Designing a nanobody against a RelE/ParE family toxin

The target is a type II toxin-antitoxin system RelE/ParE family toxin from Planctomycetia: MKYEVVLSLEAVEDVLRITITSQAKAEVVKAAKQIQEALCDDPAGAGEHLSEGLYFIDREPLRGFYTIDKDEMTVEIVQVKLV

The starting nanobody, numbered sequentially along its chain: DVQLVESGGGLVQAGGSLRVSCAASGRTDDLYVMGWFRQAPGKEREFVAAIRVIGGTTYYADSVKGRFTISRDSAKNTVYLQMNSLKPEDTAVYYCAASELSFKGGVDNPYVYLYWGQGTQVTVSS

A model of the two together, with the target as the first chain:
Amino acid sequence: MKYEVVLSLEAVEDVLRITITSQAKAEVVKAAKQIQEALCDDPAGAGEHLSEGLYFIDREPLRGFYTIDKDEMTVEIVQVKLV
Amino acid sequence: DVQLVESGGGLVQAGGSLRVSCAASGRTDDLYVMGWFRQAPGKEREFVAAIRVIGGTTYYADSVKGRFTISRDSAKNTVYLQMNSLKPEDTAVYYCAASELSFKGGVDNPYVYLYWGQGTQVTVSS
């Protein structure tokens, strides 16, 4: 049984902003995809706990911040930054 | 890499129907959203329709809702746009687009799509 991983609108805009300004656009999109894939099976174990309900995970050059809804079996990536 | 190739464009009379296709090749297992945009001469590219790979949810621009249908075949490598009740204002180059991001909002924003086809011309005569 796997979690559905989705990006919030803010996270989509973050990835868009980073991609537009990057000279390695394919690498940015690849990292975003790697984050999505890493969170499907065990999102609590795959990343690091940051604060109540909030986690982060790194796939260079990106850090994704996410929440886990165990009742809906969803992970929402709520923000993305460069690391 | 992913390559997108559109086909099926042509000349059709107003009120007629046409189906355009978008064949994806390469690393297509990575795609989460596919869609159609169009660009008429002298105008900005505008959203037409999109479909999520998982779940099959469809999205349409208001200007085509009820007339156009986006679908994906069982092989999941080809997306279709069935265009019915065509009007002269539907005349445009139709572009296929795809993304590796799993998003539900913003499907009408061309900047979230990484892969684009070269387009197929649809011309609707009065």
């Amino acid at each position: 049984m796997k979690y559905e991983v989705v990006l919030s609108l803010e996270a989509v805009e973050d990835v868009l902003r980073i991609t537009i300004t990057s000279q390695a656009k394919a690498e940015v999109v690849k990292a975003a995809k790697q984050i999505q894939e890493a969170l499907c099976d065990d999102p609590a174990g795959a990343g690091e706990h940051l604060s109540e309900g909030l986690y982060f995970i790194d796939r260079e050059p990106l850090r994704g911040f996410y929440t886990i809804d165990k009742d809906e079996m969803t992970v929402e990536i709520v923000q993305v930054k460069l690391v | 890499d992913v390559q997108l190739v559109e086909s099926g464009g042509g000349l059709v009379q107003a009120g007629g129907s046409l189906r355009v296709s978008c064949a994806a090749s390469g690393r297509t297992d990575d795609l989460y959203v596919m869609g159609w945009f169009r660009q008429a001469p002298g105008k900005e590219r505008e959203f037409v329709a999109a479909i999520r790979v998982i779940g099959g949810t469809t999205y349409y621009a208001d200007s085509v809702k009820g007339r156009f249908t986006i679908s994906r075949d069982s092989a999941k490598n080809t997306v279709y746009l069935q265009m019915n009740s065509l009007k002269p204002e539907d005349t445009a180059v139709y572009y296929c687009a795809a993304s590796e991001l799993s998003f539900k909002g913003g499907v009408d924003n061309p900047y979230v799509y990484l892969y684009w086809g070269q387009g197929t011309q649809v011309t609707v005569s009065s």

Every structure and binding outcome here comes from prediction, and nothing has been measured.

What happens on changing the binder's tyrosine 111 to phenylalanine, where this CDR3 residue only grazes target Leu16? Result: the variant scores level with the start, which remains the reference. Phe111 packs against target Leu16 and Ile20, but binder Leu114 leaves target Val29, perhaps cancelling the gain.

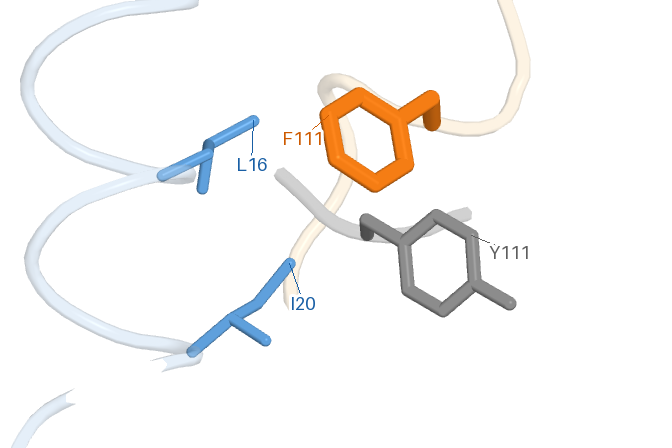
Tyrosine 111 to phenylalanine near target Leu16 and Ile20, with the old side chain gray, the new one orange and target residues blue. Each close-up shows one of several predicted models, with close polar atoms joined by dashes; a bond that most other predictions lack is treated as absent in the text.

What about asparagine 109 to lysine, at a CDR3 position with no lasting target contact? Result: predicted binding is much stronger, and this becomes the reference. Lys109 lies against target Leu9, probably using its long hydrocarbon stem, and binder Tyr111 gains a hydrogen bond to target Glu13. Binder Leu114 loses target Val29.

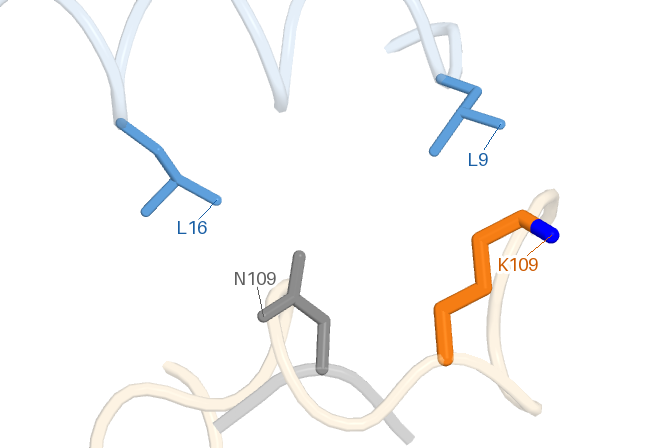
Asparagine 109 to lysine, with target Leu9 and Leu16.

Suppose we pair arginine 27 to aspartate with leucine 101 to phenylalanine? The binder's Arg27, in CDR1, sits near the like-charged target Lys33, and its Leu101, in CDR3, rests on target Val15. Result: the variant scores far below the reference. Asp27 makes no stable contact, while Phe101 touches target Val15 and Ala32. Salt bridges from binder Arg52 and Lys104 to target Glu4 disappear, as does binder Glu100's backbone hydrogen bond to target Gln36.

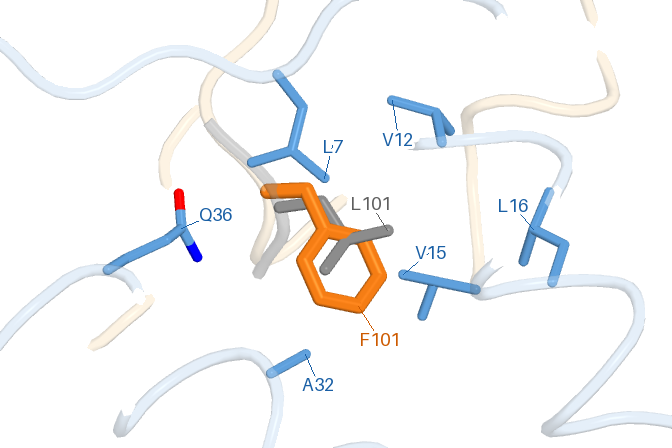
Leucine 101 to phenylalanine among target Val12, Val15, Ala32 and Gln36.

How does leucine 101 to phenylalanine fare alone, replacing that same contact with target Val15? Result: predicted binding is much weaker. The ring again reaches target Ala32, while binder Glu100 and Ser102 lose their backbone hydrogen bonds to target Gln36, and binder Lys104 its bridge to target Glu4. With these neighbors, the ring probably displaces the loop.

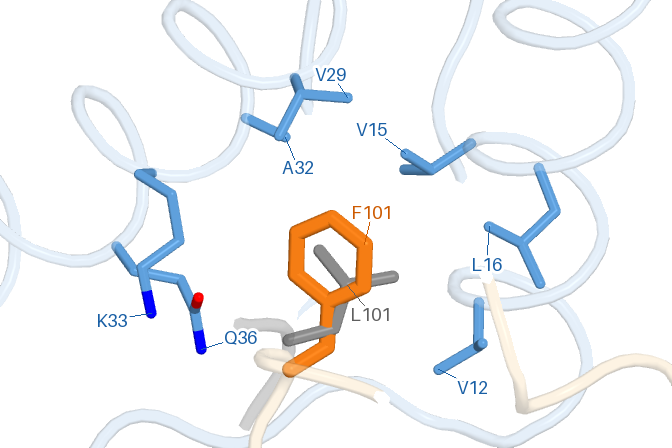
Leucine 101 to phenylalanine, with target Val15, Ala32 and Gln36.

What if we combine arginine 52 to asparagine, glutamate 100 to threonine, leucine 101 to tryptophan and phenylalanine 103 to leucine? In order, these binder residues contact target Glu4, Lys33 and Gln36, Val15, and Val12. Result: the variant falls far below the reference. It cannot be placed reliably on the target. Losing salt bridges while reshaping the hydrophobic contacts may be responsible, but no mutation can be singled out.

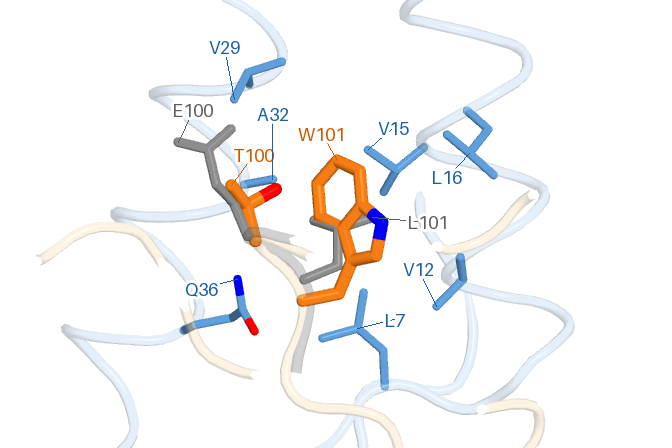
Leucine 101 to tryptophan and glutamate 100 to threonine, with target Val15, Ala32 and Gln36.

What does glycine 105 to serine do, where CDR3 just brushes target Leu9? Result: it scores above the reference and replaces it. Ser105 also just brushes that leucine, while binder Leu101 gains target Val12 and binder Lys109 loses target Leu9. The contacts offer no clear explanation, though serine may restrain the loop.

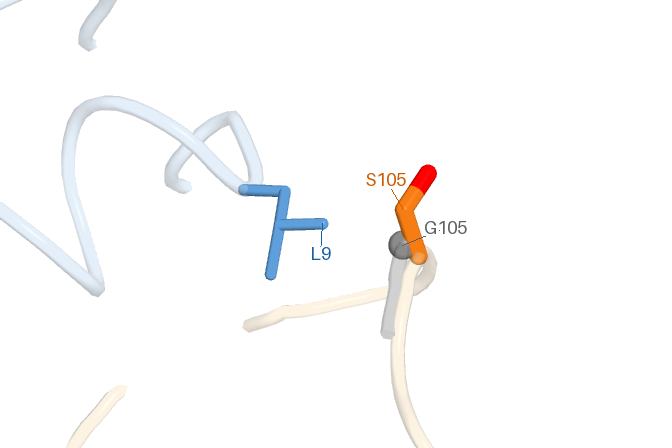
Glycine 105 to serine beside target Leu9.

How about tyrosine 32 to leucine, glutamate 100 to aspartate, serine 105 to aspartate and valine 112 to phenylalanine together? Binder Tyr32 skims target Gln36 and Glu37, and binder Glu100 bonds to target Lys33 and Gln36. Binder Ser105 brushes target Leu9, and binder Val112 rests on target Val12. Result: predicted binding is far weaker. Asp100 keeps the old bonds, Leu32 and Asp105 touch little, and Phe112 spreads over target Leu9, Val12, Glu13 and Leu16. Binder Leu101 loses target Val12, so the ring may crowd it, though the other mutations could contribute.

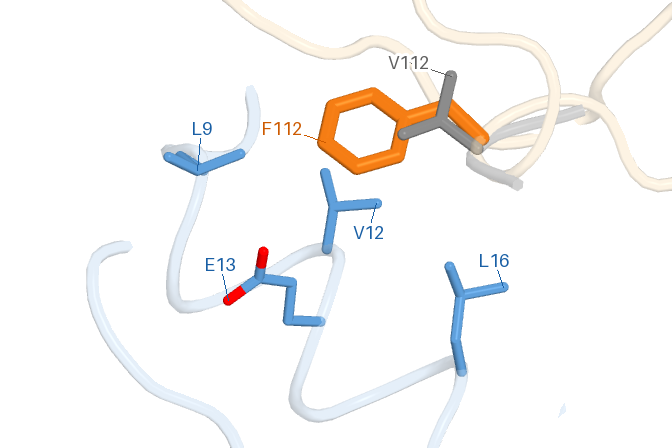
Valine 112 to phenylalanine, with target Leu9, Val12, Glu13 and Leu16.

What follows from valine 112 to isoleucine with leucine 114 to methionine? These CDR3 residues sit on target Val12 and lightly touch target Leu16, respectively. Result: predicted binding is stronger, and both mutations enter the reference. Ile112 covers target Val12 and Leu16, and Met114 reaches target Val29. Slightly longer nonpolar side chains plausibly fit this helical surface better, though their shares cannot be separated.

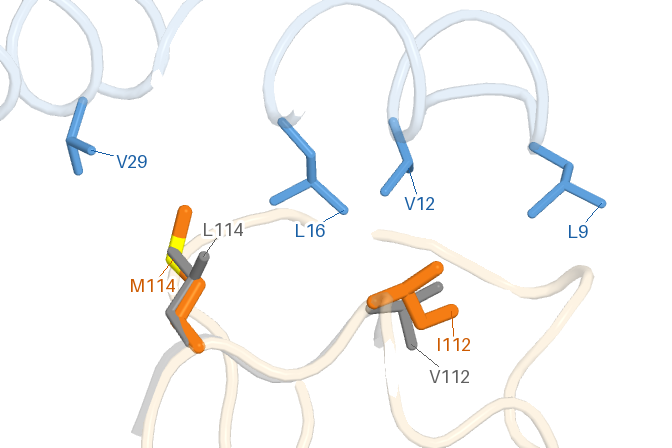
Valine 112 to isoleucine and leucine 114 to methionine, with target Val12, Leu16 and Val29.

Now what of arginine 52 to glycine, glutamate 100 to aspartate, leucine 101 to histidine and phenylalanine 103 to isoleucine? The original binder residues engage, in order, target Glu4, Gln36, Val12 and Val15, and Val12. Result: the variant scores far below the reference. No dependable binding position emerges. Removing the salt bridge to target Glu4 and putting polar histidine against valines are both plausible causes.

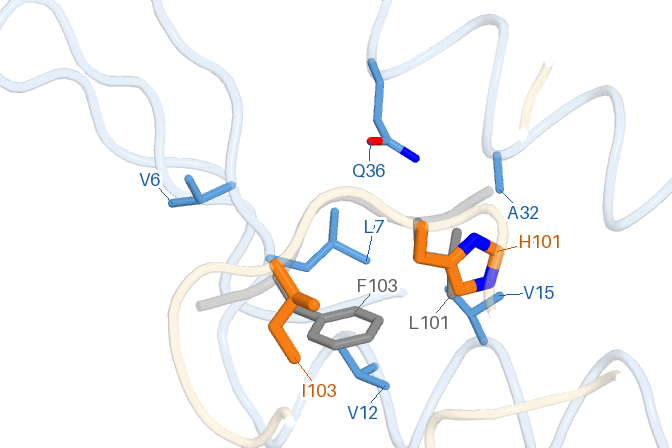
Leucine 101 to histidine and phenylalanine 103 to isoleucine, with target Val12 and Val15.

What does phenylalanine 103 to leucine do by itself, where the binder's ring lies on target Val12? Result: predicted binding weakens sharply. Leu103 keeps that contact, but binder Glu100, Leu101 and Ile112 lose target Gln36, Val15 and Leu16, respectively. Shape at this position seems to influence how the surrounding loop settles.

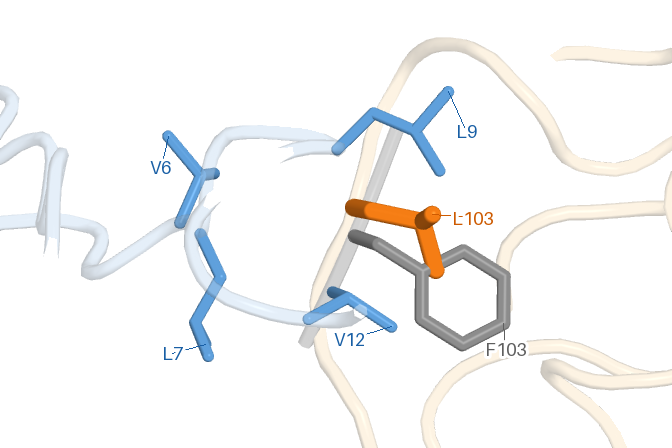
Phenylalanine 103 to leucine, with target Leu9 and Val12.

And tyrosine 32 to phenylalanine with isoleucine 54 to leucine? Binder Tyr32, in CDR1, skims target Gln36 and Glu37, while binder Ile54, in CDR2, has no persistent contact. Result: this pair scores below the reference. Phe32 grazes only target Gln36, and Leu54 grazes target Glu4. Such faint contacts do little to explain the drop.

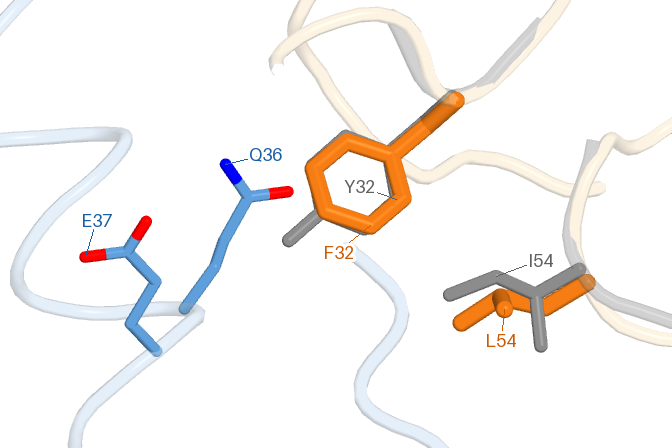
Tyrosine 32 to phenylalanine and isoleucine 54 to leucine, with target Gln36 and Glu37.

What about tyrosine 32 to lysine alone, beside the same target Gln36 and Glu37? Result: predicted binding is weaker. Lys32 forms no salt bridge and only skims target Gln36. Each replacement of this tyrosine has lost the light touch on target Glu37, which may matter.

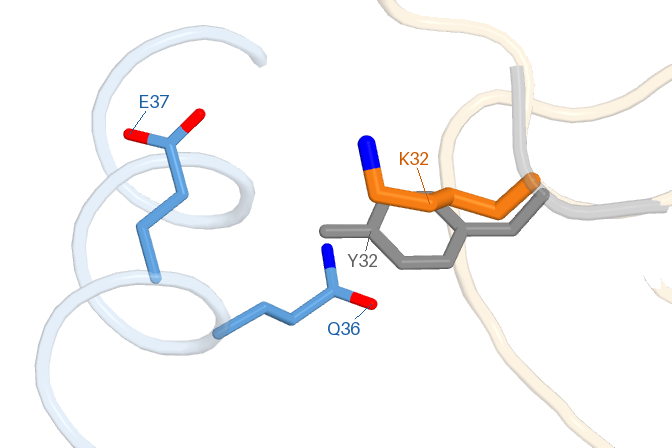
Tyrosine 32 to lysine near target Gln36 and Glu37.

What comes of tyrosine 111 to glutamate, now that the binder's tyrosine packs against target Glu13 and hydrogen-bonds to it? Result: the variant lands below the reference. Glu111 merely grazes target Leu16, probably repelled by target Glu13. Binder Leu101 also loses target Val12 and Val15, and binder Ser102 its bond to the target Val5 backbone.

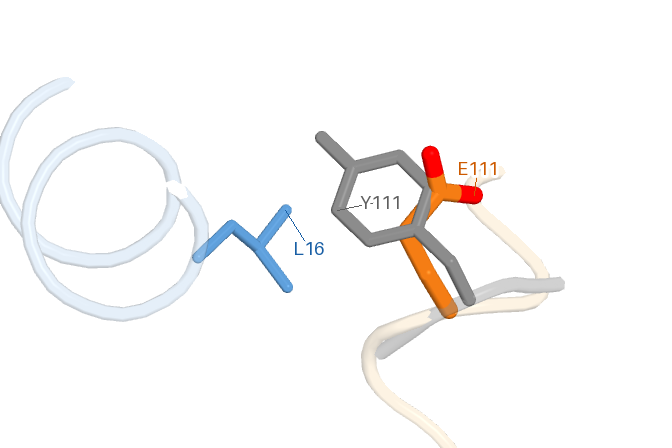
Tyrosine 111 to glutamate near target Leu16, with the old binder laid onto the new pose.

Suppose we combine threonine 57 to serine, leucine 101 to phenylalanine, serine 102 to asparagine and phenylalanine 103 to isoleucine? Binder Thr57, in CDR2, has no regular contact. Binder Leu101 covers target Val12 and Val15, binder Ser102 hydrogen-bonds to target Val5, Leu7 and Gln36, and binder Phe103 rests on target Val12. Result: the variant scores above the reference and takes its place.

Phe101 now covers target Val12, Val15 and Leu16 instead of reaching Ala32. Asn102 keeps the bonds to the target's Val5 and Leu7 backbone and adds Glu4, although the bonds to target Gln36 go. Ile103 packs against target Ser8, Leu9 and Val12, and Ser57 stays clear. A smaller residue at 103 may make room for the ring at 101, but no variant isolates that pairing.

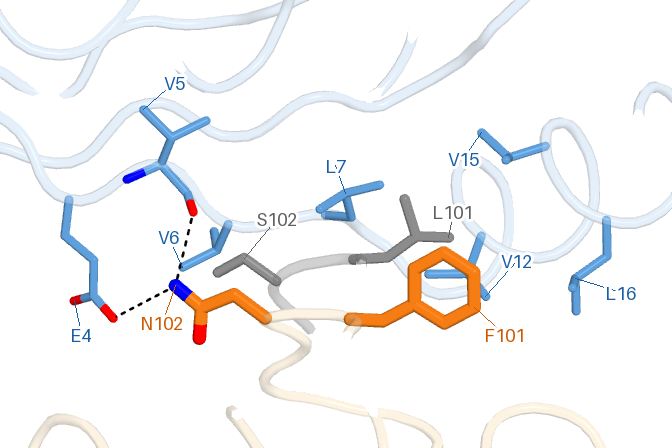
Serine 102 to asparagine and leucine 101 to phenylalanine, with target Glu4, Val5, Leu7, Val12, Val15 and Leu16.

How does tyrosine 111 to histidine compare, given the binder's packing and hydrogen bond at target Glu13? Result: predicted binding is essentially unchanged, and the reference stays. His111 loses the packing but keeps the bond, so another hydrogen-bonding ring appears sufficient.

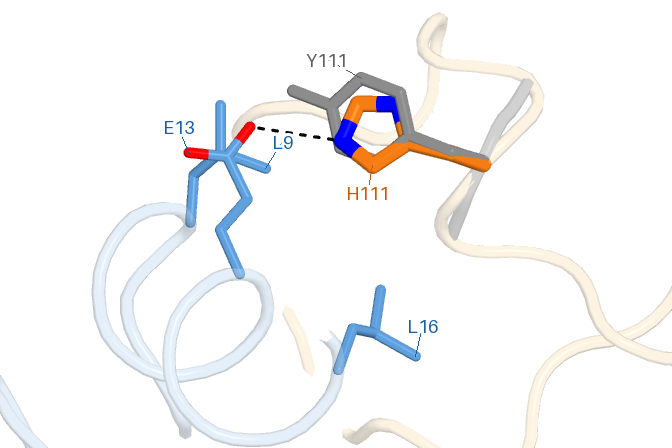
Tyrosine 111 to histidine, with target Leu9, Glu13 and Leu16.

What about isoleucine 54 to valine, isoleucine 103 to leucine, glycine 106 to aspartate and isoleucine 112 to arginine? In order, these binder residues touch target Glu4, the Ser8, Leu9 and Val12 patch, Leu9 faintly, and Val12. Result: the variant scores far below the reference. The prediction finds no convincing placement. Charges beside the hydrophobic helix are a likely cause, and leucine at 103 has already fared poorly alone.

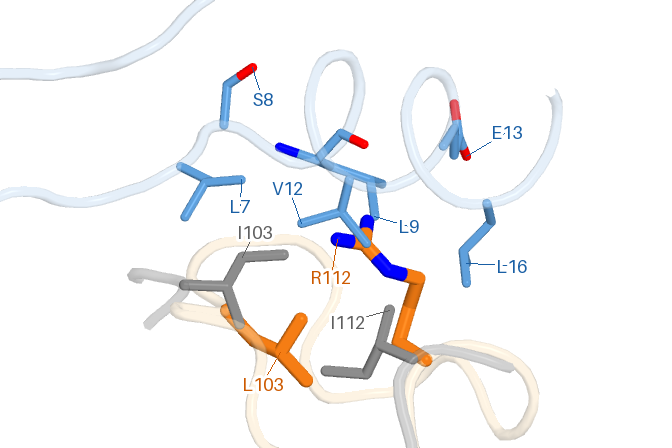
Isoleucine 112 to arginine and isoleucine 103 to leucine near target Leu9, Val12 and Leu16, with the variant laid onto the earlier design's pose.

What happens with serine 105 to leucine, where the binder only brushes target Leu9? Result: it scores about the same as the reference, which is kept. Leu105 makes equally slight contact, so its extra bulk apparently goes unused.

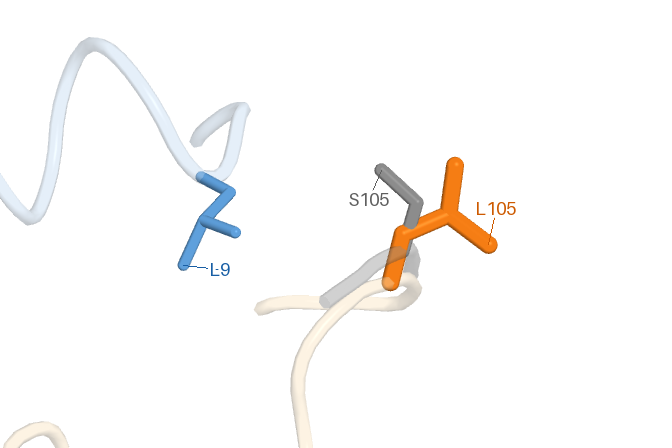
Serine 105 to leucine beside target Leu9.

The best design carries Ser57, Phe101, Asn102, Ile103, Ser105, Lys109, Ile112 and Met114. Its interface is confidently modelled, and its predicted binding is far stronger than the start's: DVQLVESGGGLVQAGGSLRVSCAASGRTDDLYVMGWFRQAPGKEREFVAAIRVIGGSTYYADSVKGRFTISRDSAKNTVYLQMNSLKPEDTAVYYCAASEFNIKSGVDKPYIYMYWGQGTQVTVSS

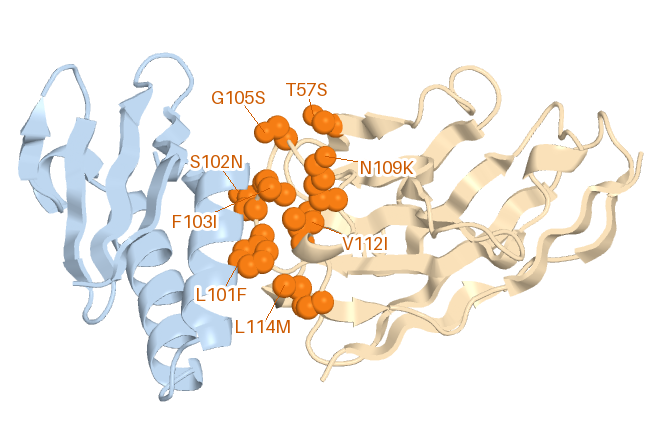
The whole final complex, with the target pale blue, the binder pale orange and side chains that differ from the start as orange spheres.

So what does this target want? The predictions favor a CDR3 that covers the target's Leu9, Val12, Val15 and Leu16 with well-fitted nonpolar groups: binder Phe101, Ile103, Ile112 and the stem of Lys109. The ring at 101 is favored only alongside the accompanying changes, so neighbors are best chosen together. Along the target's strand, binder Asn102 bonds to Glu4, Val5 and Leu7, and binder Lys104 lies on Val6.

Around this core, the models favor a hydrogen-bonding ring at binder position 111 facing target Glu13, and retain salt bridges from binder Arg52 to target Glu4 and from binder Asp30 to target Lys33. They favor keeping binder Tyr32, and serine or leucine over glycine at 105. They disfavor leucine at 103 and glutamate at 111. Less certainly, because these came in groups, they disfavor removing Arg52, tryptophan or histidine at 101, and phenylalanine or arginine at 112.